The target is a bacterial 4Fe-4S ferredoxin, or possibly one domain of it. Its binding site combines loops bearing nonpolar and aromatic side chains with neighboring helices that carry several basic residues.

Target sequence: MAEKLWEGIPRSEIPWYPTINLDLCNGCQSCIDTCPGDVYDWDEALGHPIVARPENCVVYCMGCAKGCPEEAITFPNKDEIVALVKQLRVKYAVS

Starting design, a 65-residue minibinder: PSDSKKKFFKENLKEAKKYAKKNPSIKKLVDKAEKAAENGDADEAMDIIMEAQAKVDLLLDLGEL

All structures and binding outcomes described here are computed predictions rather than measurements.

The starting design engages the target mainly through its third helix. Binder Asp47 and Met50 rest against target Pro36, binder Glu51 against target Val58, and binder Ala54 against target Tyr60 and Cys61. Binder Asp57, Leu58 and Asp61 gather around the same tyrosine, while binder Leu62 reaches target Val85 and Lys86. Salt bridges join binder Lys55 to target Glu7 and binder Glu64 to target Arg89.

Each mutant is built from and compared with the best design so far, called the reference. All replacements are in the binder.

## Mutant 1

Modeling suggests that, with Asp47Glu/Leu58His/Asp61Trp, the binder loses much of its affinity. The original residues touch target Pro36, Trp6 and Tyr60, and binder Asp61 hydrogen-bonds to the tyrosine. The mutant cannot be placed reliably on the target, so disruption around that tyrosine is only a possible explanation. The starting design remains the reference.

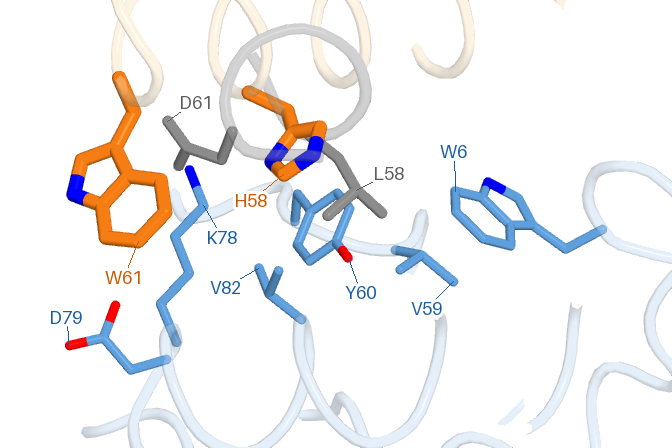
Leu58His and Asp61Trp near target Trp6 and Tyr60, with old side chains in gray, new ones in orange and target residues in blue. Here and below, any dashes link polar atoms that lie close in one sampled model; a bond that most other predictions lack is treated as absent in the text.

## Mutant 2

Predicted affinity following Leu62Phe decreases relative to the reference. The leucine contacts target Val85 and Lys86, and the phenylalanine extends this to Val82 and Arg89. The wider contact brings no benefit, perhaps because a rigid ring fits this helical surface less well than an aliphatic chain. Leucine stays.

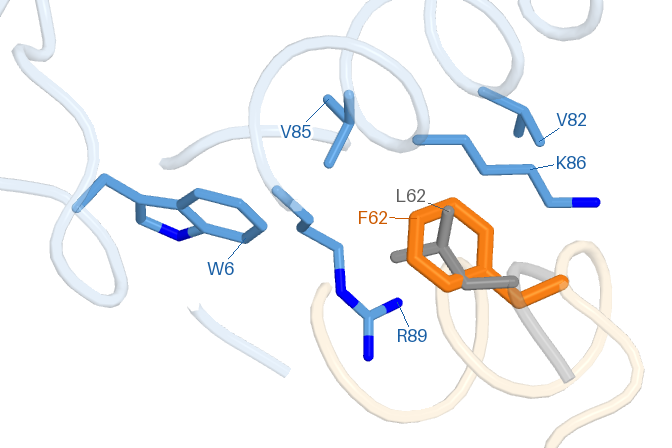
Leu62Phe beside target Val82, Val85, Lys86 and Arg89.

## Mutant 3

In terms of predicted binding, Glu51His/Ala54Leu/Glu64Lys is a step backward and is not kept. The histidine preserves the contact with target Val58, which the enlarged side chain at binder position 54 now also touches. The lysine turns a salt bridge with target Arg89 into a close pair of positive charges. The binder shifts, and its Met50 leaves target Pro36. Repulsion and crowding are both plausible causes.

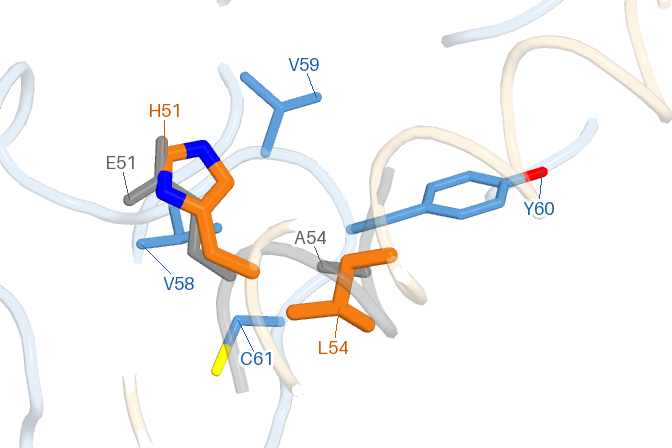
Ala54Leu and Glu51His with target Val58, Tyr60 and Cys61.

## Mutant 4

In the modeled complex, the Glu51Met variant binds more favorably than the reference. Both side chains lie against target Val58, but methionine offers that nonpolar residue a nonpolar partner and probably avoids the cost of partly burying a carboxylate. The gain comes even though target Glu7 loses its hydrogen bond to binder Ser25 and its packing with binder Lys55. This mutant becomes the reference.

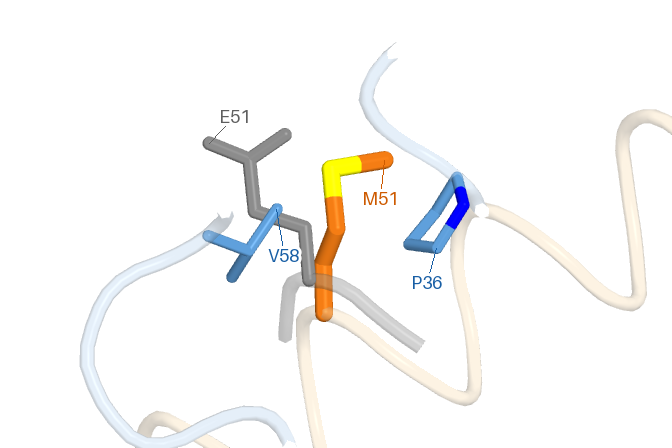
Glu51Met next to target Pro36 and Val58.

## Mutant 5

Modeling suggests that Asp47Asn/Met50Asp/Leu62Val costs the binder a great deal of affinity. The asparagine adds a hydrogen bond to the backbone of target Thr34, and the valine keeps the leucine's partners. The new aspartate, however, gives up the methionine's contact with target Pro36, and binder Asp61 no longer packs against target Tyr60. Lost nonpolar contact may contribute, although the replacements cannot be separated. None is retained.

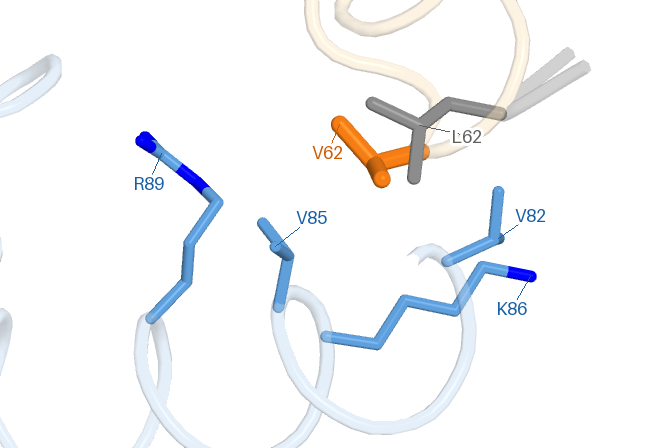
Leu62Val facing target Val82, Val85 and Lys86.

## Mutant 6

Computed affinity following Ser25Lys/Asp47Arg/Met50Val increases over the reference. The old residues at binder positions 47 and 50 contact only target Pro36. Arginine now spans target Thr34, Cys35 and Pro36 and hydrogen-bonds to the backbone of Asp33, while valine nestles among target Thr34, Pro36, Cys61 and Gly63. Binder position 25 has no lasting contact before or after.

Elsewhere, target Lys66 gains packing from binder Phe8 and a salt bridge with binder Asp57, and binder Met51 reaches target Pro36. A long hydrogen-bond donor beside a compact nonpolar residue may seat the helix better, but no single replacement can be credited. All three pass into the new reference.

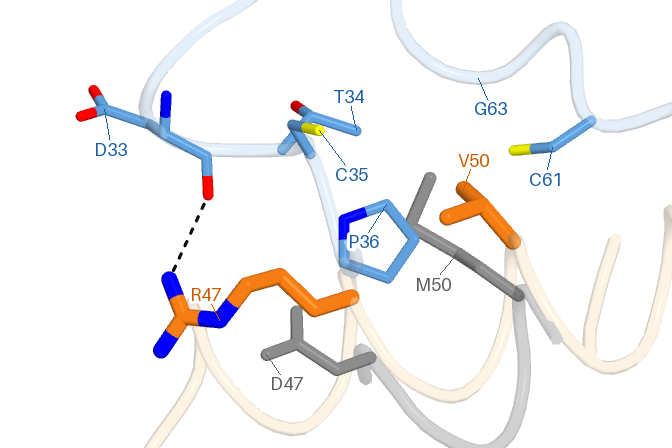
Met50Val and Asp47Arg among target Asp33, Thr34, Pro36 and Cys61.

## Mutant 7

For predicted binding, Ala54Asn is a large step backward. In the reference, the alanine's methyl group touches only target Cys61, whereas asparagine also meets Tyr60. The binder moves, so that its Arg47 loses target Asp33 and Thr34 and its Phe8 loses target Lys66. The space here appears too tight for the larger, polar side chain, and alanine stays.

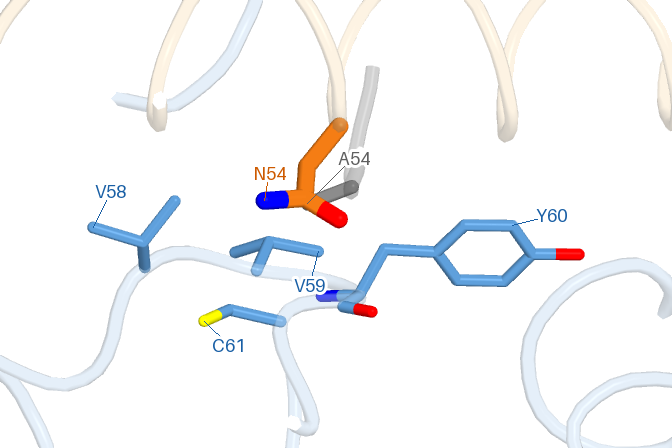
Ala54Asn against target Val58, Tyr60 and Cys61.

## Mutant 8

In the computed complex, the Gln53Arg variant binds about as favorably as the reference. Glutamine only grazes target Lys66, and arginine places a like charge near it, while binder Phe8 gains a contact with target Gly67. Flexible side chains at the edge of an interface may tolerate such a pairing. With no clear gain, the reference is unchanged.

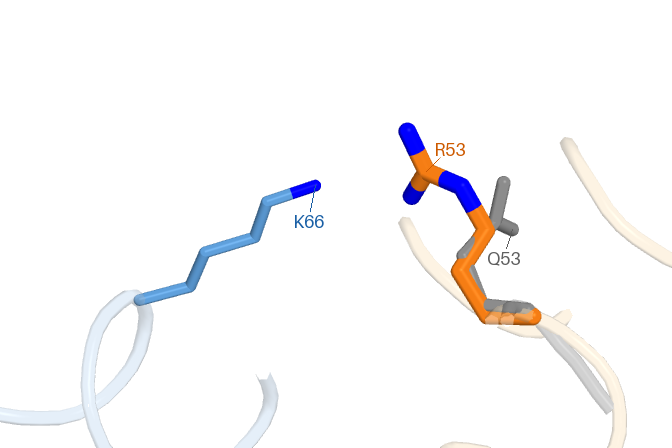
Gln53Arg near target Lys66.

## Mutant 9

Modeling suggests that, upon Lys5Arg/Arg47Leu/Ala54Asn, affinity falls steeply. Leucine keeps only target Pro36 of the arginine's partners, and its side chain cannot hydrogen-bond to target Asp33. Asparagine again reaches target Tyr60, and binder position 5 loses its faint contacts. The binder shifts, drawing its Val50 away from target Thr34 and Gly63. Because Ala54Asn alone is very damaging, the cost of the other replacements is unclear. The mutant is set aside.

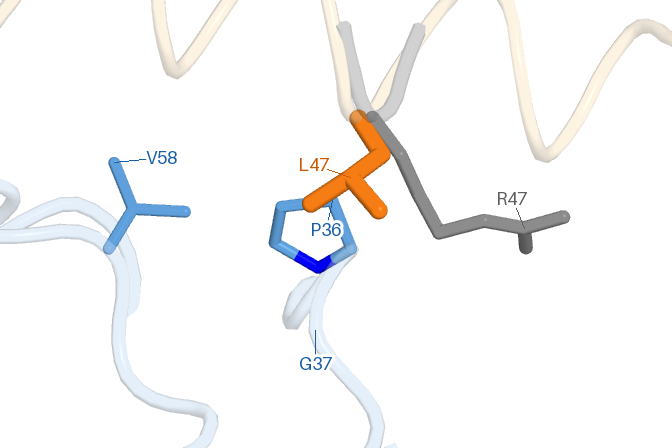
Arg47Leu near target Pro36, Gly37 and Val58, with the old binder laid onto the new pose.

## Mutant 10

Predicted affinity following Lys55Leu decreases sharply. The lysine forms a salt bridge with target Glu7, whereas leucine finds no stable partner. Binder Lys25 pairs with that glutamate instead, yet binder Val50 loses target Thr34 and Cys61, and binder Phe8 loses target Lys66. The original salt bridge therefore seems to help position the whole helix. Lysine is retained.

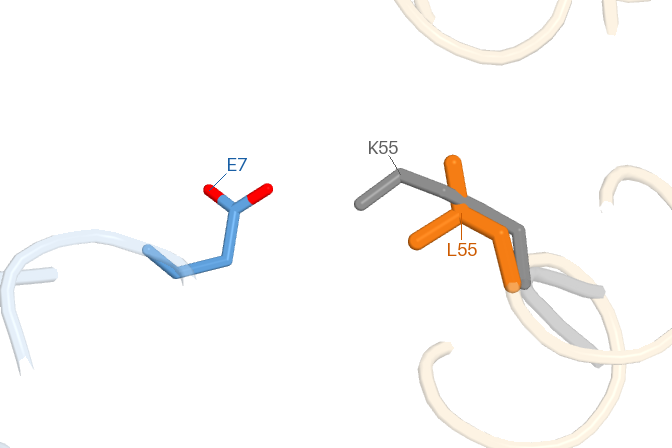
Lys55Leu opposite target Glu7.

## Mutant 11

In terms of modeled binding, Gln53Lys/Asp57Met/Leu58Trp falls behind the reference. Tryptophan keeps the leucine's contacts with target Trp6 and Tyr60 and adds Val82 and Val85. Methionine still touches target Tyr60 but cannot form the aspartate's salt bridge with target Lys66, and the new lysine makes no lasting contact. The lost charge pair may outweigh the extra packing. Nothing is carried forward.

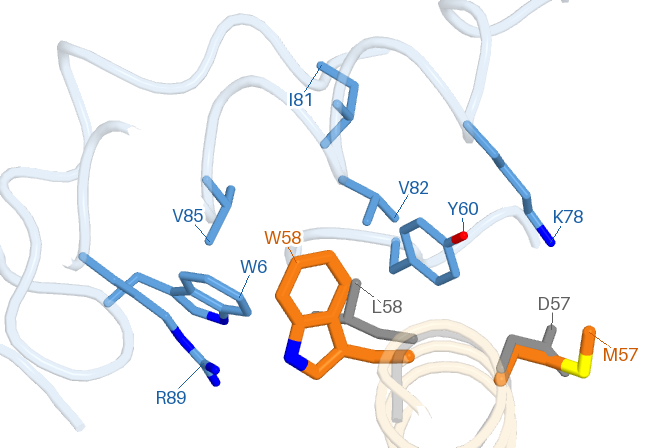
Leu58Trp and Asp57Met with target Trp6, Tyr60, Val82 and Val85.

## Mutant 12

In the modeled complex, the Leu62Val variant binds less favorably than the reference and is dropped. Both side chains touch target Lys86, so the local contacts do not explain the result, although the salt bridge between binder Asp57 and target Lys66 disappears. Together with Leu62Phe, this suggests that leucine's size and shape suit the position.

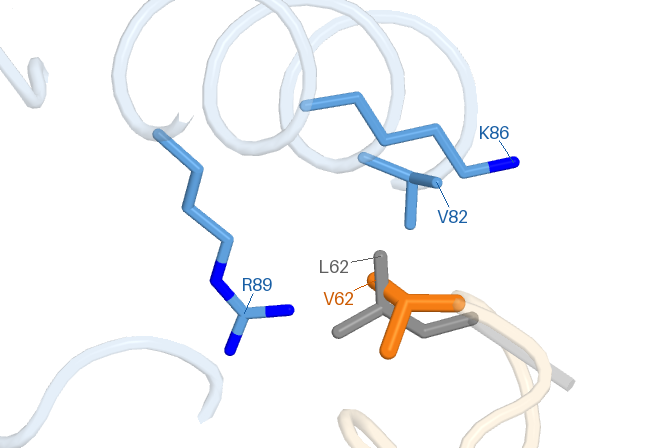
Leu62Val beside target Val82, Lys86 and Arg89.

## Mutant 13

Modeling suggests a large loss of affinity upon Ser4Met/Ala54Asn/Leu62Met. Binder position 4 stays out of steady contact, while methionine at position 62 reaches beyond target Lys86 to Val82, Val85 and Arg89. The asparagine meets target Tyr60, and the binder shifts, with the same losses at its Arg47 and Phe8 as in mutant 7. Ala54Asn could thus account for the result by itself. The reference stands.

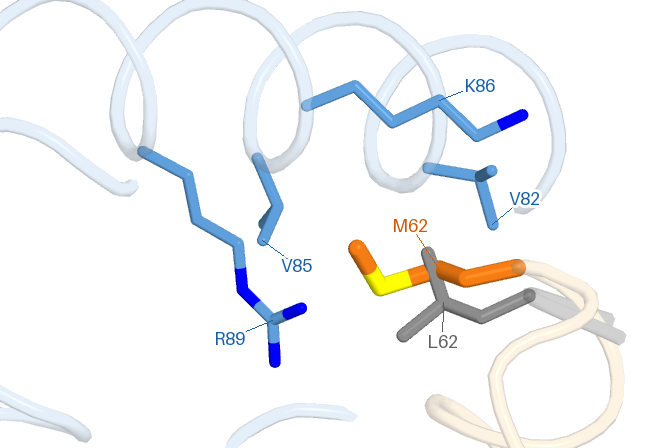
Leu62Met along target Val82, Val85, Lys86 and Arg89.

## Mutant 14

Expected affinity following Met46Gln/Gln53Ser/Ala54Leu drops far below that of the reference. The first two replacements remove only glancing contacts with target Thr34 and Lys66. Leucine touches target Tyr60 as well as Cys61, and in the shifted complex binder Arg47 again loses its backbone hydrogen bond. The resemblance to Ala54Asn suggests that bulk matters more here than polarity. The mutant is not kept.

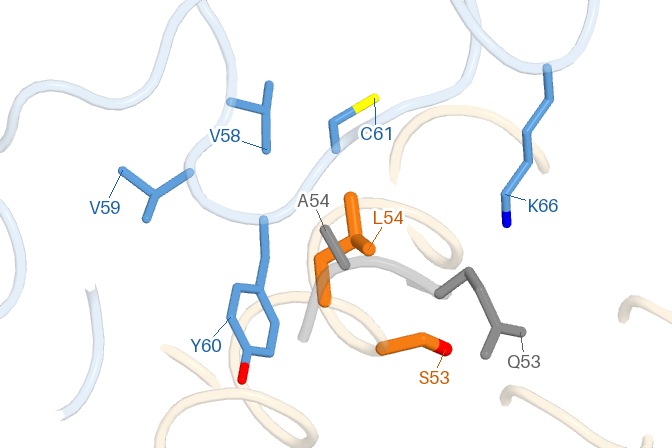
Ala54Leu and Gln53Ser near target Tyr60, Cys61 and Lys66.

## Mutant 15

In terms of predicted binding, Lys5Asn/Gln53Glu/Asp61Gln is a major setback. The glutamate gains a salt bridge with target Lys66, and the asparagine gives up only marginal contacts. Glutamine at binder position 61, however, trades both the hydrogen bond and the packing with target Tyr60 for a contact with Val82. Binder Phe8 and Val50 also lose contacts. A short carboxylate may be the better partner for the tyrosine, though this is not tested alone. The reference is unchanged.

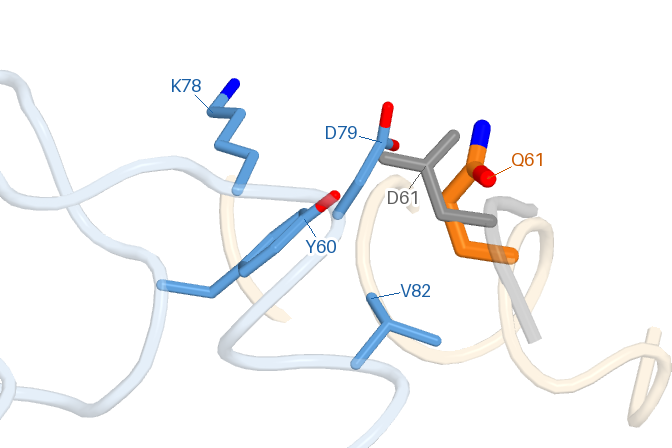
Asp61Gln with target Tyr60, Lys78, Asp79 and Val82.

## Mutant 16

In the computed complex, the Ala54Val variant binds far less favorably than the reference. Valine adds target Val58 and Tyr60 to the alanine's contact with Cys61, but binder Arg47 separates from target Asp33 and Thr34, and binder Phe8 from target Lys66. As a lone, nonpolar replacement, this is the clearest sign that the position has little spare room. Alanine stays.

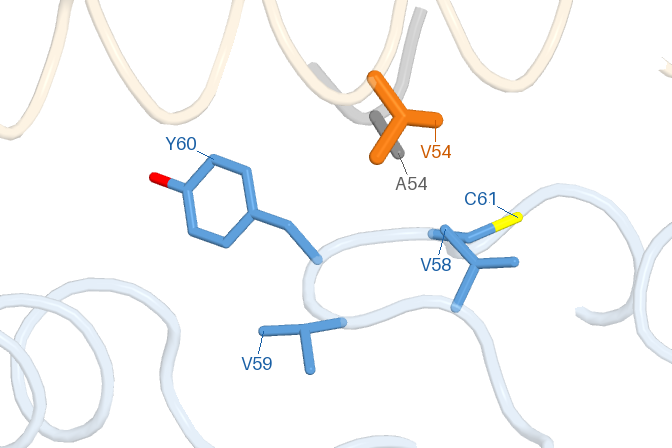
Ala54Val facing target Val58, Tyr60 and Cys61.

## Mutant 17

Modeling suggests that, with Lys10Ala/Ala54Ser/Lys55Leu, binding weakens greatly. Binder position 10 has no steady contact in either form. Serine touches target Tyr60 in place of Cys61, and leucine lies against target Glu7 without the salt bridge. The binder shifts and its Arg47 loses the backbone hydrogen bond. Since Lys55Leu alone is very costly, the effect of serine remains uncertain. All three are discarded.

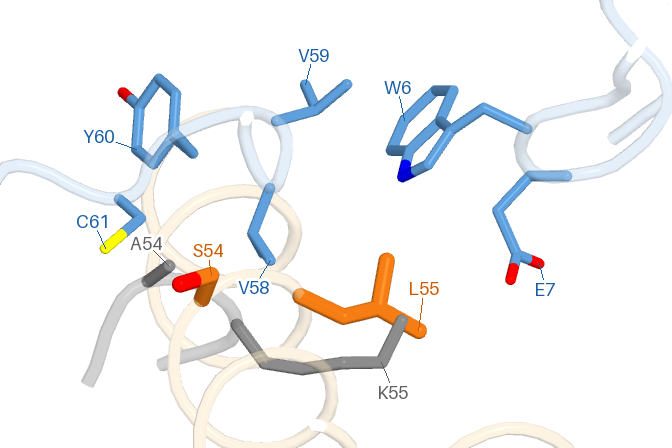
Ala54Ser and Lys55Leu with target Glu7, Tyr60 and Cys61.

## Mutant 18

Predicted affinity following Lys5Gly/Ala54Val/Asp57Tyr decreases steeply. The aspartate rests on target Tyr60 and pairs with target Lys66, whereas the new tyrosine merely brushes the former. Glycine removes faint contacts and may loosen the first helix. Valine again meets target Tyr60, and binder Arg47 loses target Thr34 and Cys35. Ala54Val is probably sufficient to explain the loss, and the reference stands.

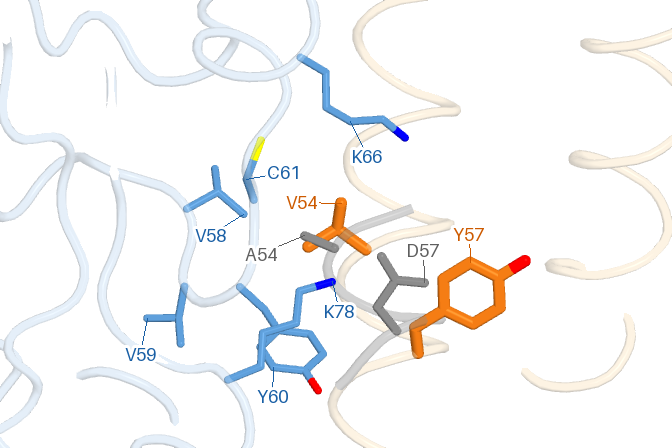
Ala54Val and Asp57Tyr beside target Tyr60, Cys61 and Lys66.

## Mutant 19

For modeled binding, Phe8Glu/Leu58Tyr/Glu64Trp is a large step backward and is not adopted. Despite its complementary charge, the new glutamate does not take over the phenylalanine's contact with target Lys66, which also loses its salt bridge to binder Asp57. Tyrosine keeps target Trp6 and Tyr60 and adds Glu7. Tryptophan exchanges the salt bridge with target Arg89 for packing against Arg89 and Ser95. Weaker engagement of both basic target residues is a plausible cause.

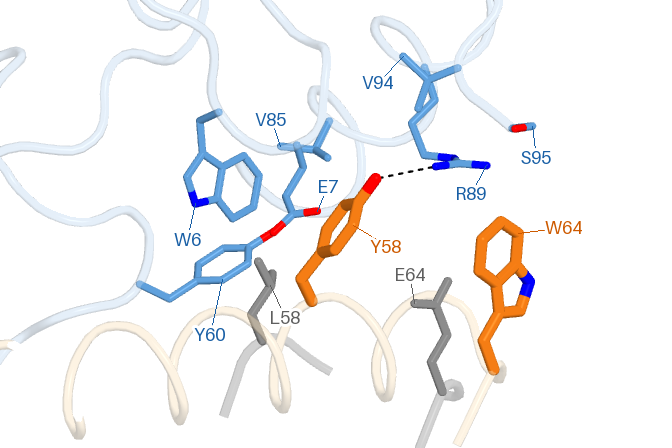
Leu58Tyr and Glu64Trp among target Trp6, Tyr60, Arg89 and Ser95.

## Final design

The best design overall is mutant 6, which differs from the start by Ser25Lys/Asp47Arg/Met50Val/Glu51Met. It is predicted to bind better than the starting design, and its interface is modeled with confidence.

Final sequence: PSDSKKKFFKENLKEAKKYAKKNPKIKKLVDKAEKAAENGDADEAMRIIVMAQAKVDLLLDLGEL

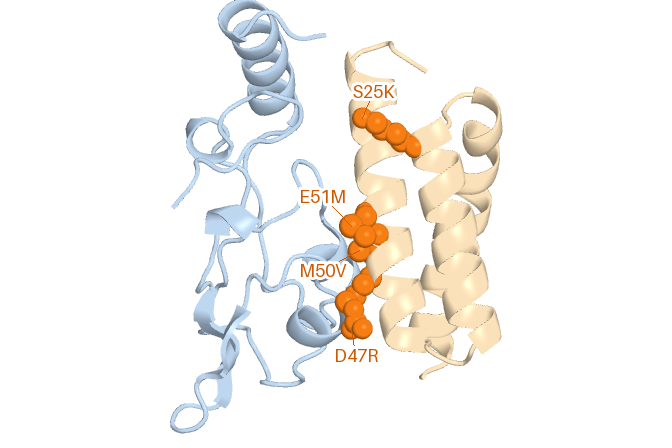
The whole final complex, with the target in pale blue, the binder in pale orange and side chains that differ from the start as orange spheres.

## What the predictions favor

The predictions favor a binder helix with a closely fitting nonpolar center and charged partners around it. Single replacements give the firmest guidance. They support methionine over glutamate at binder position 51 against target Val58, alanine at 54 against target Cys61, lysine at 55 opposite target Glu7, and leucine at 62 against target Lys86.

Evidence from combined replacements is less certain. It favors arginine at binder position 47, reaching the backbone of target Asp33, together with a compact valine at 50 near target Pro36 and Cys61. It also supports keeping binder Asp57, Leu58 and Asp61 around target Tyr60, binder Phe8 and Asp57 at target Lys66, and binder Glu64 at target Arg89.

The changes to avoid are enlarging binder position 54, removing the established salt bridges, and adding bulk simply to touch more of the target. In these models, extra contacts at one position often come at the expense of others along the helix.